The target was a carboxymuconolactone decarboxylase-like domain-containing protein from Pseudomonadota, possibly a single domain of it.

Target sequence: MARISTLSREQLPDFEPMFQILDNTMGYIPNNFLSMAHWPELLGAFGGLAATILQTGEVEGGLKQLVAMVASTANGCHYCQAHTSHSASNLGISKEKIDAAFEFESSPLFSDRERSALRLAWHAALQPNASTDADFEALSAHFSEREIVEIVAVISLFGFLNRWSDTMKSDLEAKPLEFATSMGLTEKQLAG

Starting minibinder, 84 residues: MDLKEFSELFLKVMDAAMHHPEDKELIRKAFEEFLKYVKENDGNEEDIEEFKRLFDLFINGKMDFVDFYFAMLRVYFRVKRRNQ

A model of the two together, with the target as the first chain:
């Protein structure tokens, strides 16, 4: 049960353009955005930051969602895990590859390039932070410095969202919940 | 201008851009309605020129629509803060 009320879309005409963008890209309005709307300037700034990190840049969107999913899993955020697995599927990543992402080091469904990014996501999201110089050496073999910045930005964005979601006890929306259920996750596991 | 009024006027630009992306005249007409309202209510010349610059970037394909929206929103909040 969420600790702070989520405002409804109907209560927030101030952000209807943002909500139409979210509907078109995600198919639902995240409850985190509705709770952030108690502070309109925060929602506006955060929405812009998230759009820059996730919808622009040189690293492909599917890999960004897998990075976010692995980071959220390492940090224990079931809400964000469900969101990012659903978003990865919307971007064309197969259910098989999404499921295999929990075993990215051994699965043949991932390239060495993808493994280097997911390894960083896992290590960087642990507490204490477990990223190493070797993680960055592996990244440098496959990614430019600009692309590495994009990967770290995704991890950091979901650090914010993981903490927000877990602190607020955000309710998992129907679409990501239905997707997570189809992947074999239980509702108890996703409620956090 | 409050955020609800900004959003109502921006939705007209958004609707034109999303449903008729090749019809630049229609999109520009919707944007001119936004500028007219800003000019009549809160806008100074610098604010109006900044909104125009962002629209020119968008309509000339140098900025995609999502970036355009958030850039416009950032200007809105900056102007609002300055006028407090």
């Amino acid at each position: 049960m969420a600790r702070i009320s989520t405002l409804s879309r109907e209560q927030l005409p101030d952000f209807e353009p943002m909500f139409q963008i979210l509907d078109n890209t995600m198919g639902y309005i995240p409850n985190n955005f509705l709770s952030m709307a108690h502070w309109p300037e925060l929602l506006g700034a955060f929405g812009g930051l998230a759009a820059t990190i996730l919808q622009t840049g040189e690293v492909e969107g599917g890999l960004k969602q897998l990075v976010a999913m692995v980071a959220s899993t390492a940090n224990g955020c079931h809400y964000c895990q469900a969101h990012t697995s659903h978003s990865a599927s919307n971007l064309g990543i197969s259910k098989e590859k999404i499921d295999a992402a929990f075993e990215f080091e051994s699965s043949p469904l991932f390239s060495d390039r993808e493994r280097s990014a997911l390894r960083l996501a896992w290590h960087a999201a642990l507490q204490p932070n477990a990223s190493t110089d070797a993680d960055f050496e592996a990244l440098s073999a496959h990614f430019s410095e600009r692309e590495i910045v994009e990967i770290v930005a995704v991890i950091s964005l979901f650090g914010f969202l993981n903490r927000w979601s877990d602190t607020m006890k955000s309710d998992l929306e129907a679409k990501p919940l239905e997707f997570a259920t189809s992947m074999g996750l239980t509702e108890k596991q996703l409620a956090g | 201008m409050d955020l609800k009024e900004f959003s109502e006027l921006f939705l007209k630009v958004m609707d034109a851009a999303m449903h008729h992306p090749e019809d630049k005249e229609l999109i520009r007409k919707a944007f001119e309605e936004f500028l007219k309202y800003v000019k009549e209510n809160d806008g100074n010349e610098e604010d109006i020129e900044e909104f125009k610059r962002l629209f020119d970037l968008f309509i000339n394909g140098k900025m995609d629509f999502v970036d355009f929206y958030f850039a416009m929103l950032r200007v809105y909040f900056r102007v609002k803060r300055r006028n407090q």

The site was helical. One stretch of the target, from Pro13 to Ile21, offered the acidic Asp14 beside the nonpolar Phe15, Pro17 and Met18. Another offered Pro40, Glu41 and a patch of small residues: Gly44, Gly47, Gly48 and Ala51. The binder met this surface with helices 1 and 4.

All structures and effects on binding were computed, and none was measured. Each variant was built from and compared with the best design so far, called the reference, which began as the starting design.

## Variant 1: positions 4 and 18

Binder helix 1 received Lys4 to Met and Met18 to Arg. Lys4 had rested on target Pro13, while the binder's Met18 had only grazed target Asn24. The modelled interface deteriorated sharply, and the binder could no longer be placed reliably. These modest original contacts did not explain so large a loss, and neither replacement was kept.

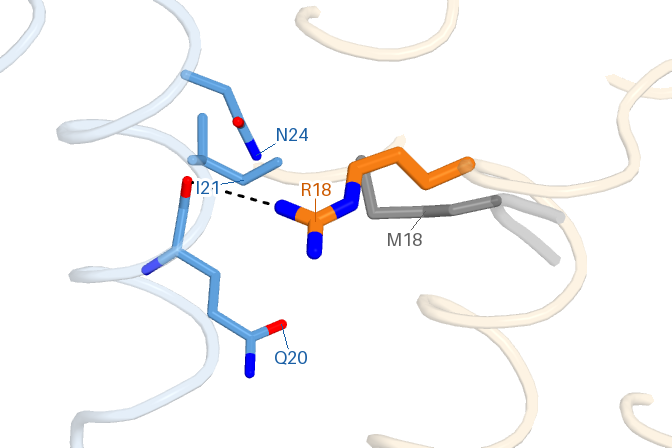
Binder Met18 to Arg near target Gln20, Ile21 and Asn24, with the old side chain gray, the new one orange and target residues blue. Only one of the repeated predictions is pictured each time, with dashes for its possible hydrogen bonds; the text counts only contacts that most of the models share.

## Variant 2: positions 11, 18 and 70

This variant combined Leu11 to Trp, Met18 to Tyr and Phe70 to Leu. Leu11 had lain against target Glu16 and Pro17, binder Met18 near target Asn24, and Phe70 across target Met18, Gly47, Gly48 and Ala51. Predicted affinity was far lower, so the reference stood. No dependable binding arrangement emerged. Glycines leave a helix's backbone exposed, and leucine may have covered that shallow surface less well than a flat ring.

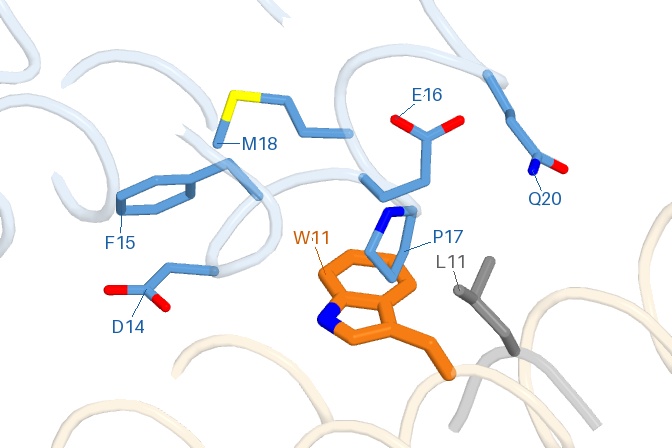
Binder Leu11 to Trp, overlaid on the reference pose, near target Glu16, Pro17 and Gln20.

## Variant 3: positions 3 and 70

Leu3 to Met altered a contact with target Asp14 and Phe15, and Phe70 to Ile replaced the ring over the target's glycine patch. The pair brought a large predicted loss and was dropped. The binder's placement was uncertain. Both new residues were hydrophobic, which suggested that nonpolar character alone was not enough at one or both positions.

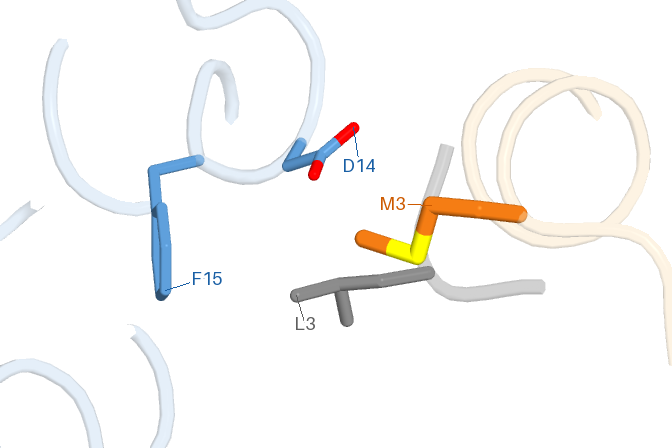
Binder Leu3 to Met, overlaid on the reference pose, beside target Asp14 and Phe15.

## Variant 4: positions 3, 70 and 77

The replacements were Leu3 to Ala, Phe70 to Gly and Phe77 to Gly. On the target, Leu3 had touched Asp14 and Phe15, Phe70 the glycine patch, and Phe77 Pro40 and Glu41. Together they were expected to hurt binding severely and were discarded. No reliable complex was found. Much nonpolar surface had been removed, and the flexible glycines may also have destabilized binder helix 4.

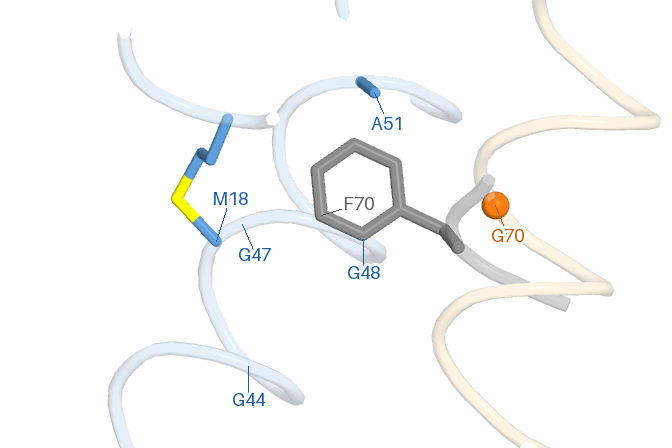
Binder Phe70 to Gly, superimposed on the reference pose, opposite target Met18, Gly47, Gly48 and Ala51.

## Variant 5: positions 4, 66 and 70

Lys4 to Gln and Val66 to Leu changed residues touching target Pro13 and Ile21, respectively, while Phe70 to Ser changed the cover of the glycine patch. The modelled interface was much worse, leaving the reference in place. New contacts could not be assigned. Small, polar serine probably shielded target Met18 poorly, though its effect was not isolated.

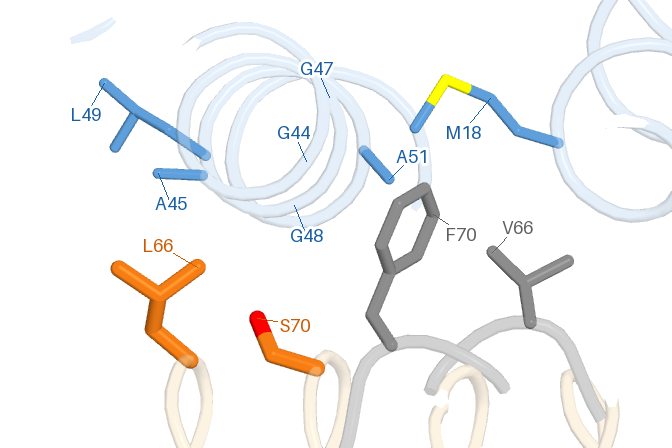
Binder Phe70 to Ser and Val66 to Leu, with target Met18, Gly47, Gly48 and Ala51.

## Variant 6: positions 14 and 18

Two binder methionines were exchanged, Met14 to Leu and Met18 to Arg. The first had contacted target Pro17 and Gln20, and the second had brushed target Asn24. A large predicted loss ruled out the pair, and the binding geometry was unresolved. The arginine, shared with variant 1, was a possible cause, but it had a partner replacement both times.

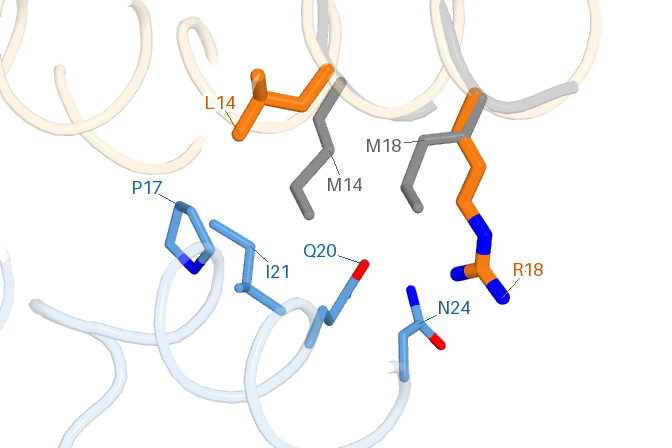
Binder Met18 to Arg and Met14 to Leu, overlaid on the reference pose, near target Pro17, Gln20, Ile21 and Asn24.

## Variant 7: positions 3 and 11

Leu3 to Lys was paired with Leu11 to Trp. Leu3 had met target Asp14 and Phe15, and Leu11 target Glu16 and Pro17. Predicted affinity fell steeply, and both leucines were retained. With no trustworthy pose, nothing showed the lysine pairing with Asp14. Tryptophan may have been too bulky beside Pro17, a reading that also fitted variant 2.

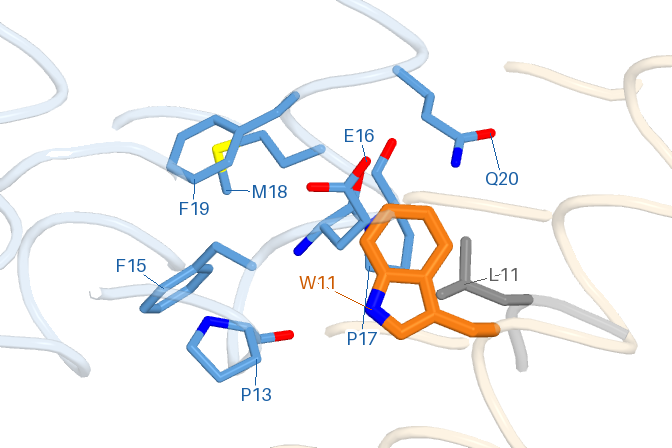
Binder Leu11 to Trp, superimposed on the reference pose, among target Pro13, Glu16, Pro17 and Gln20.

## Variant 8: positions 3, 7 and 70

This variant carried Leu3 to Asn, Ser7 to His and Phe70 to His. Ser7 had hydrogen-bonded to the backbone of target Asp14 and touched Pro17, with Leu3 on target Asp14 and Phe15 and Phe70 on the glycine patch. The modelled interface deteriorated badly, and the set was dropped. The binder found no clear position. Histidine was plausibly too large for serine's close approach, or too polar to stand in for phenylalanine.

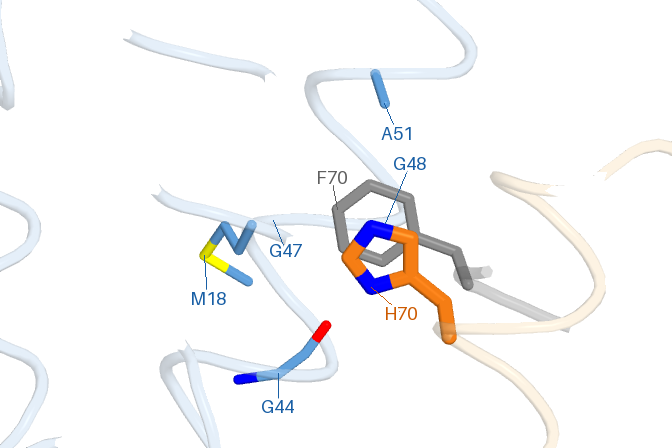
Binder Phe70 to His facing target Met18, Gly44, Gly47, Gly48 and Ala51.

## Variant 9: positions 70 and 77

Binder helix 4 received Phe70 to Asp, over target Met18 and the glycines, and Phe77 to Val, against target Pro40 and Glu41. The predicted loss was large, and the reference stayed. Although the pose was too uncertain to interpret, burying a carboxylate on a surface with no compensating charge would probably have been costly.

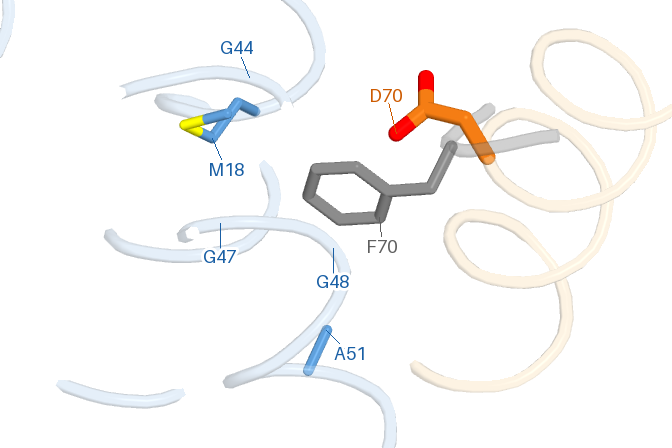
Binder Phe70 to Asp opposite target Met18, Gly47, Gly48 and Ala51.

## Variant 10: positions 3 and 69

Leu3 to His came with Tyr69 to Val. Leu3 had touched target Asp14 and Phe15, while Tyr69 had spanned target Pro17, Met18 and Ile21. Predicted affinity was much lower, and neither replacement was carried forward.

The binder shifted. Val69 still reached target Pro17 and Ile21 but not Met18, and His3 made no lasting contact. Binder Lys4 left target Pro13, and Ser7 traded its packing and backbone hydrogen bond at target Asp14 for another hydrogen bond to that residue. Binder Met18 settled on target Pro17 and Gln20. Valine's shorter reach was a plausible contributor to the loss.

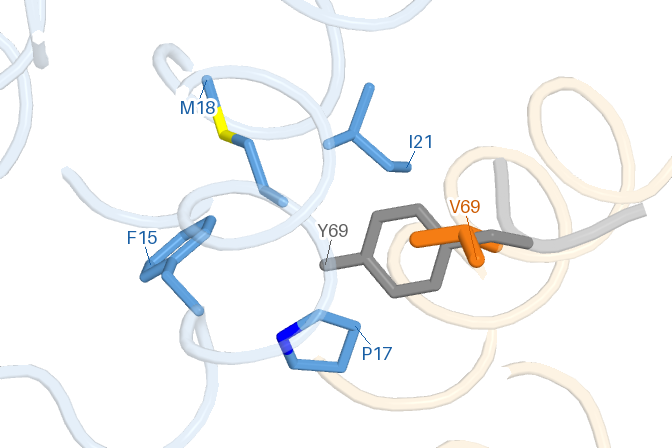
Binder Tyr69 to Val beside target Phe15, Pro17, Met18 and Ile21.

## Variant 11: positions 10 and 77

Phe10 to Leu changed a contact with target Pro17, and Phe77 to Tyr one with target Pro40 and Glu41. The combination was expected to hurt greatly and was set aside. No convincing pose remained. Leucine may have left a gap near Pro17, or the added hydroxyl may have been hard to accommodate.

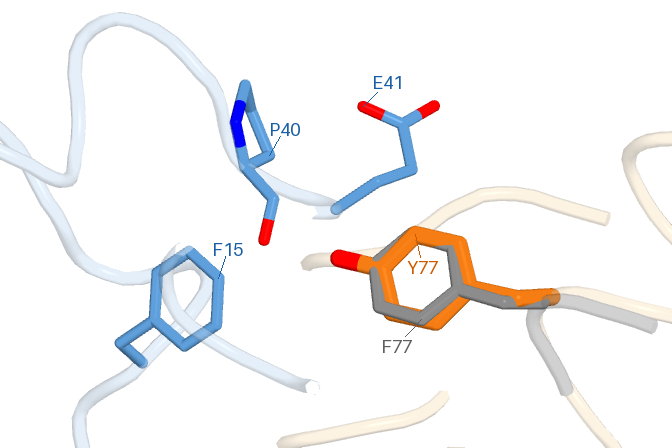
Binder Phe77 to Tyr, overlaid on the reference pose, near target Phe15, Pro40 and Glu41.

## Variant 12: positions 11 and 69

The replacements were Leu11 to Glu and Tyr69 to Glu. Both old residues had touched target Pro17, with Leu11 also on target Glu16 and Tyr69 on target Met18 and Ile21. The modelled interface worsened markedly, so the reference held. The binder could not be positioned with confidence. The glutamates likely sacrificed nonpolar packing and may have been repelled by target Asp14 and Glu16.

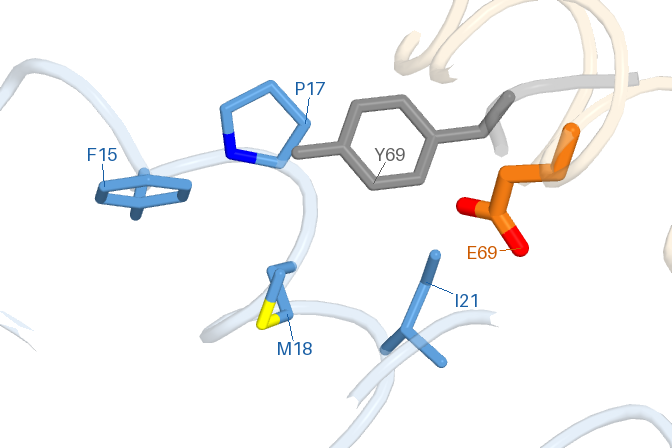
Binder Tyr69 to Glu, superimposed on the reference pose, with target Phe15, Pro17, Met18 and Ile21.

## Variant 13: positions 10 and 14

Phe10 to Leu was joined by Met14 to Arg. Both original side chains had leaned on target Pro17, and Met14 also on target Gln20. Predicted affinity dropped far below that of the reference, which was kept. The new contacts were indeterminate. As in variant 11, poorer nonpolar cover of the proline ring was a possible cause.

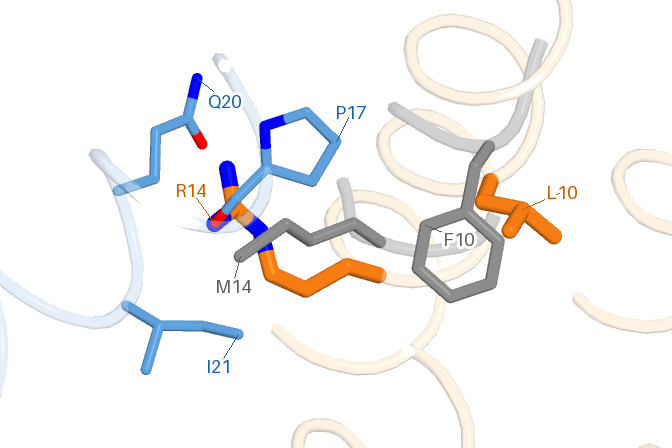
Binder Met14 to Arg and Phe10 to Leu, overlaid on the reference pose, near target Pro17, Gln20 and Ile21.

## Variant 14: positions 3, 18 and 73

The binder received Leu3 to Val, Met18 to Gly and Leu73 to Trp. Leu3 had rested on target Asp14 and Phe15, binder Met18 had grazed target Asn24, and Leu73 had lightly touched target Phe15, Met18 and Gly44. The result was a heavy predicted loss, and all three were discarded. No pose was well supported. Tryptophan may have crowded the interface, or glycine may have loosened helix 1.

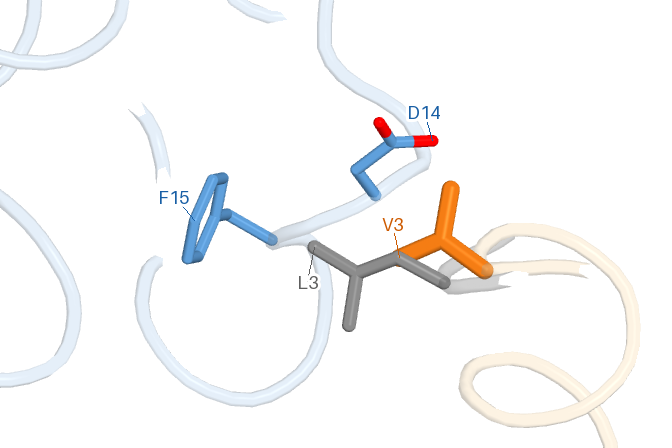
Binder Leu3 to Val, superimposed on the reference pose, beside target Asp14 and Phe15.

## Variant 15: positions 4 and 29

Lys4 to Glu and Lys29 to Glu reversed two binder charges. Lys4 had contacted target Pro13, whereas Lys29, in helix 2, had no regular partner on the target. The modelled interface deteriorated greatly, and the reference was unchanged. The binder's orientation was uncertain, but repulsion between Glu4 and nearby target Asp14 offered a possible explanation.

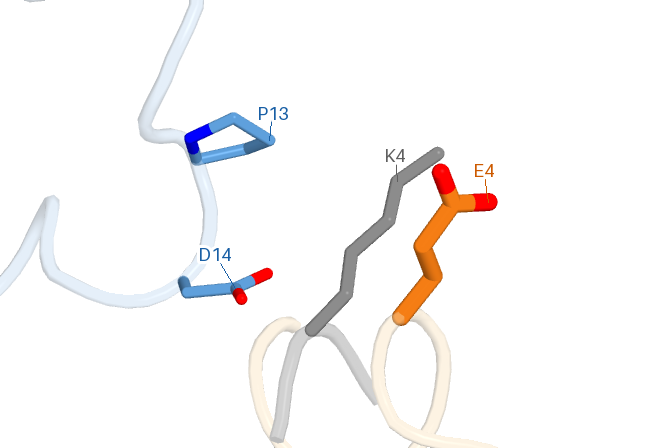
Binder Lys4 to Glu, overlaid on the reference pose, near target Pro13 and Asp14.

## Variant 16: positions 2 and 73

Asp2 to Ser changed a binder loop residue with no lasting target contact. Leu73 to Val shortened a side chain that had skimmed target Phe15, Met18 and Gly44. The modelled interface improved, and this variant became the reference.

Ser2 still had no consistent partner, and Val73 only brushed target Asp14 and Gly44, but the binder as a whole moved. Leu3 and Lys4 lost their packing on the target, Leu11 gained target Pro13 and Asp14, and Ser7 formed a new hydrogen bond to Asp14. The gain may have come from this reseating, since the replaced residues' own contacts did not explain it.

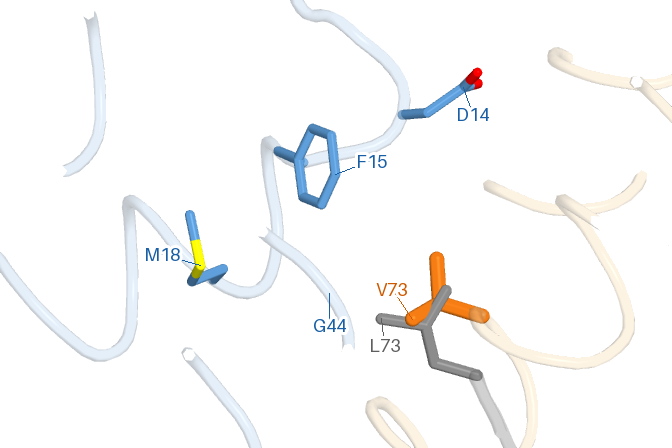
Binder Leu73 to Val among target Asp14, Phe15, Met18 and Gly44.

## Variant 17: positions 29, 73 and 77

With Ser2 retained, the binder received Lys29 to Glu, Val73 to Leu and Phe77 to Leu. Lys29 had lacked a steady partner, Val73 had grazed target Asp14 and Gly44, and Phe77 had lain on target Asp14, Phe15 and Pro40. Predicted affinity was higher, and the variant became the reference.

The restored Leu73 sat against target Phe15, Leu77 met target Pro40 and Glu41, and Glu29 made no persistent contact. A smaller residue at 77 may have let a longer one at 73 reach Phe15, although no replacement was isolated. The presence of Glu29 here pointed toward Glu4 as the likelier problem in variant 15.

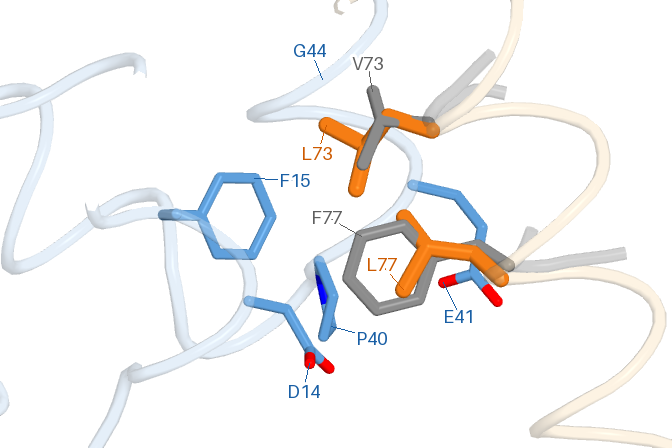
Binder Phe77 to Leu and Val73 to Leu, with target Asp14, Phe15, Pro40, Glu41 and Gly44.

## What the predictions favored

Variant 17 was the best design overall, with a confidently modelled interface and a large predicted gain over the start. Its net replacements were Asp2 to Ser, Lys29 to Glu and Phe77 to Leu.

Final sequence: MSLKEFSELFLKVMDAAMHHPEDKELIREAFEEFLKYVKENDGNEEDIEEFKRLFDLFINGKMDFVDFYFAMLRVYLRVKRRNQ

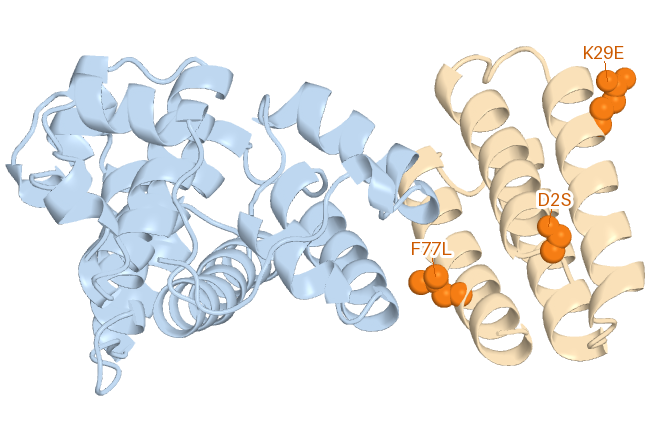
The final complex, with the target pale blue, the binder pale orange and side chains that differ from the start as orange spheres.

The predictions favored a largely nonpolar enclosure for target Pro17, supplied by binder Leu11, Met14, Met18, Phe65 and Tyr69. Aromatic rings at binder positions 69 and 70 covered target Met18, with Phe70 extending over Gly47 and Gly48. Every variant lacking Phe70 showed a large predicted loss, though each carried other replacements. Medium-sized aliphatic residues suited positions 73 and 77, where leucines met target Phe15 and Pro40, respectively.

Around that core, the best model gave the target's polar residues matching partners. Target Asp14 took hydrogen bonds from binder Ser7 and Tyr76, a backbone hydrogen bond from Tyr69 and a salt bridge from Lys80. Binder Arg81 formed a salt bridge with target Glu41, and binder His19 hydrogen-bonded to target Gln20.

Because replacements always came in groups, the preferences at single positions remained inferences. On the binder, the predictions favored keeping a small hydrogen-bonding residue at 7, the rings at 10, 69 and 70, and the methionines at 14 and 18. They argued against tryptophan at 11 or 73, arginine at 14 or 18, glycine within the contacting helices, and acidic residues at 4, 11, 69 or 70.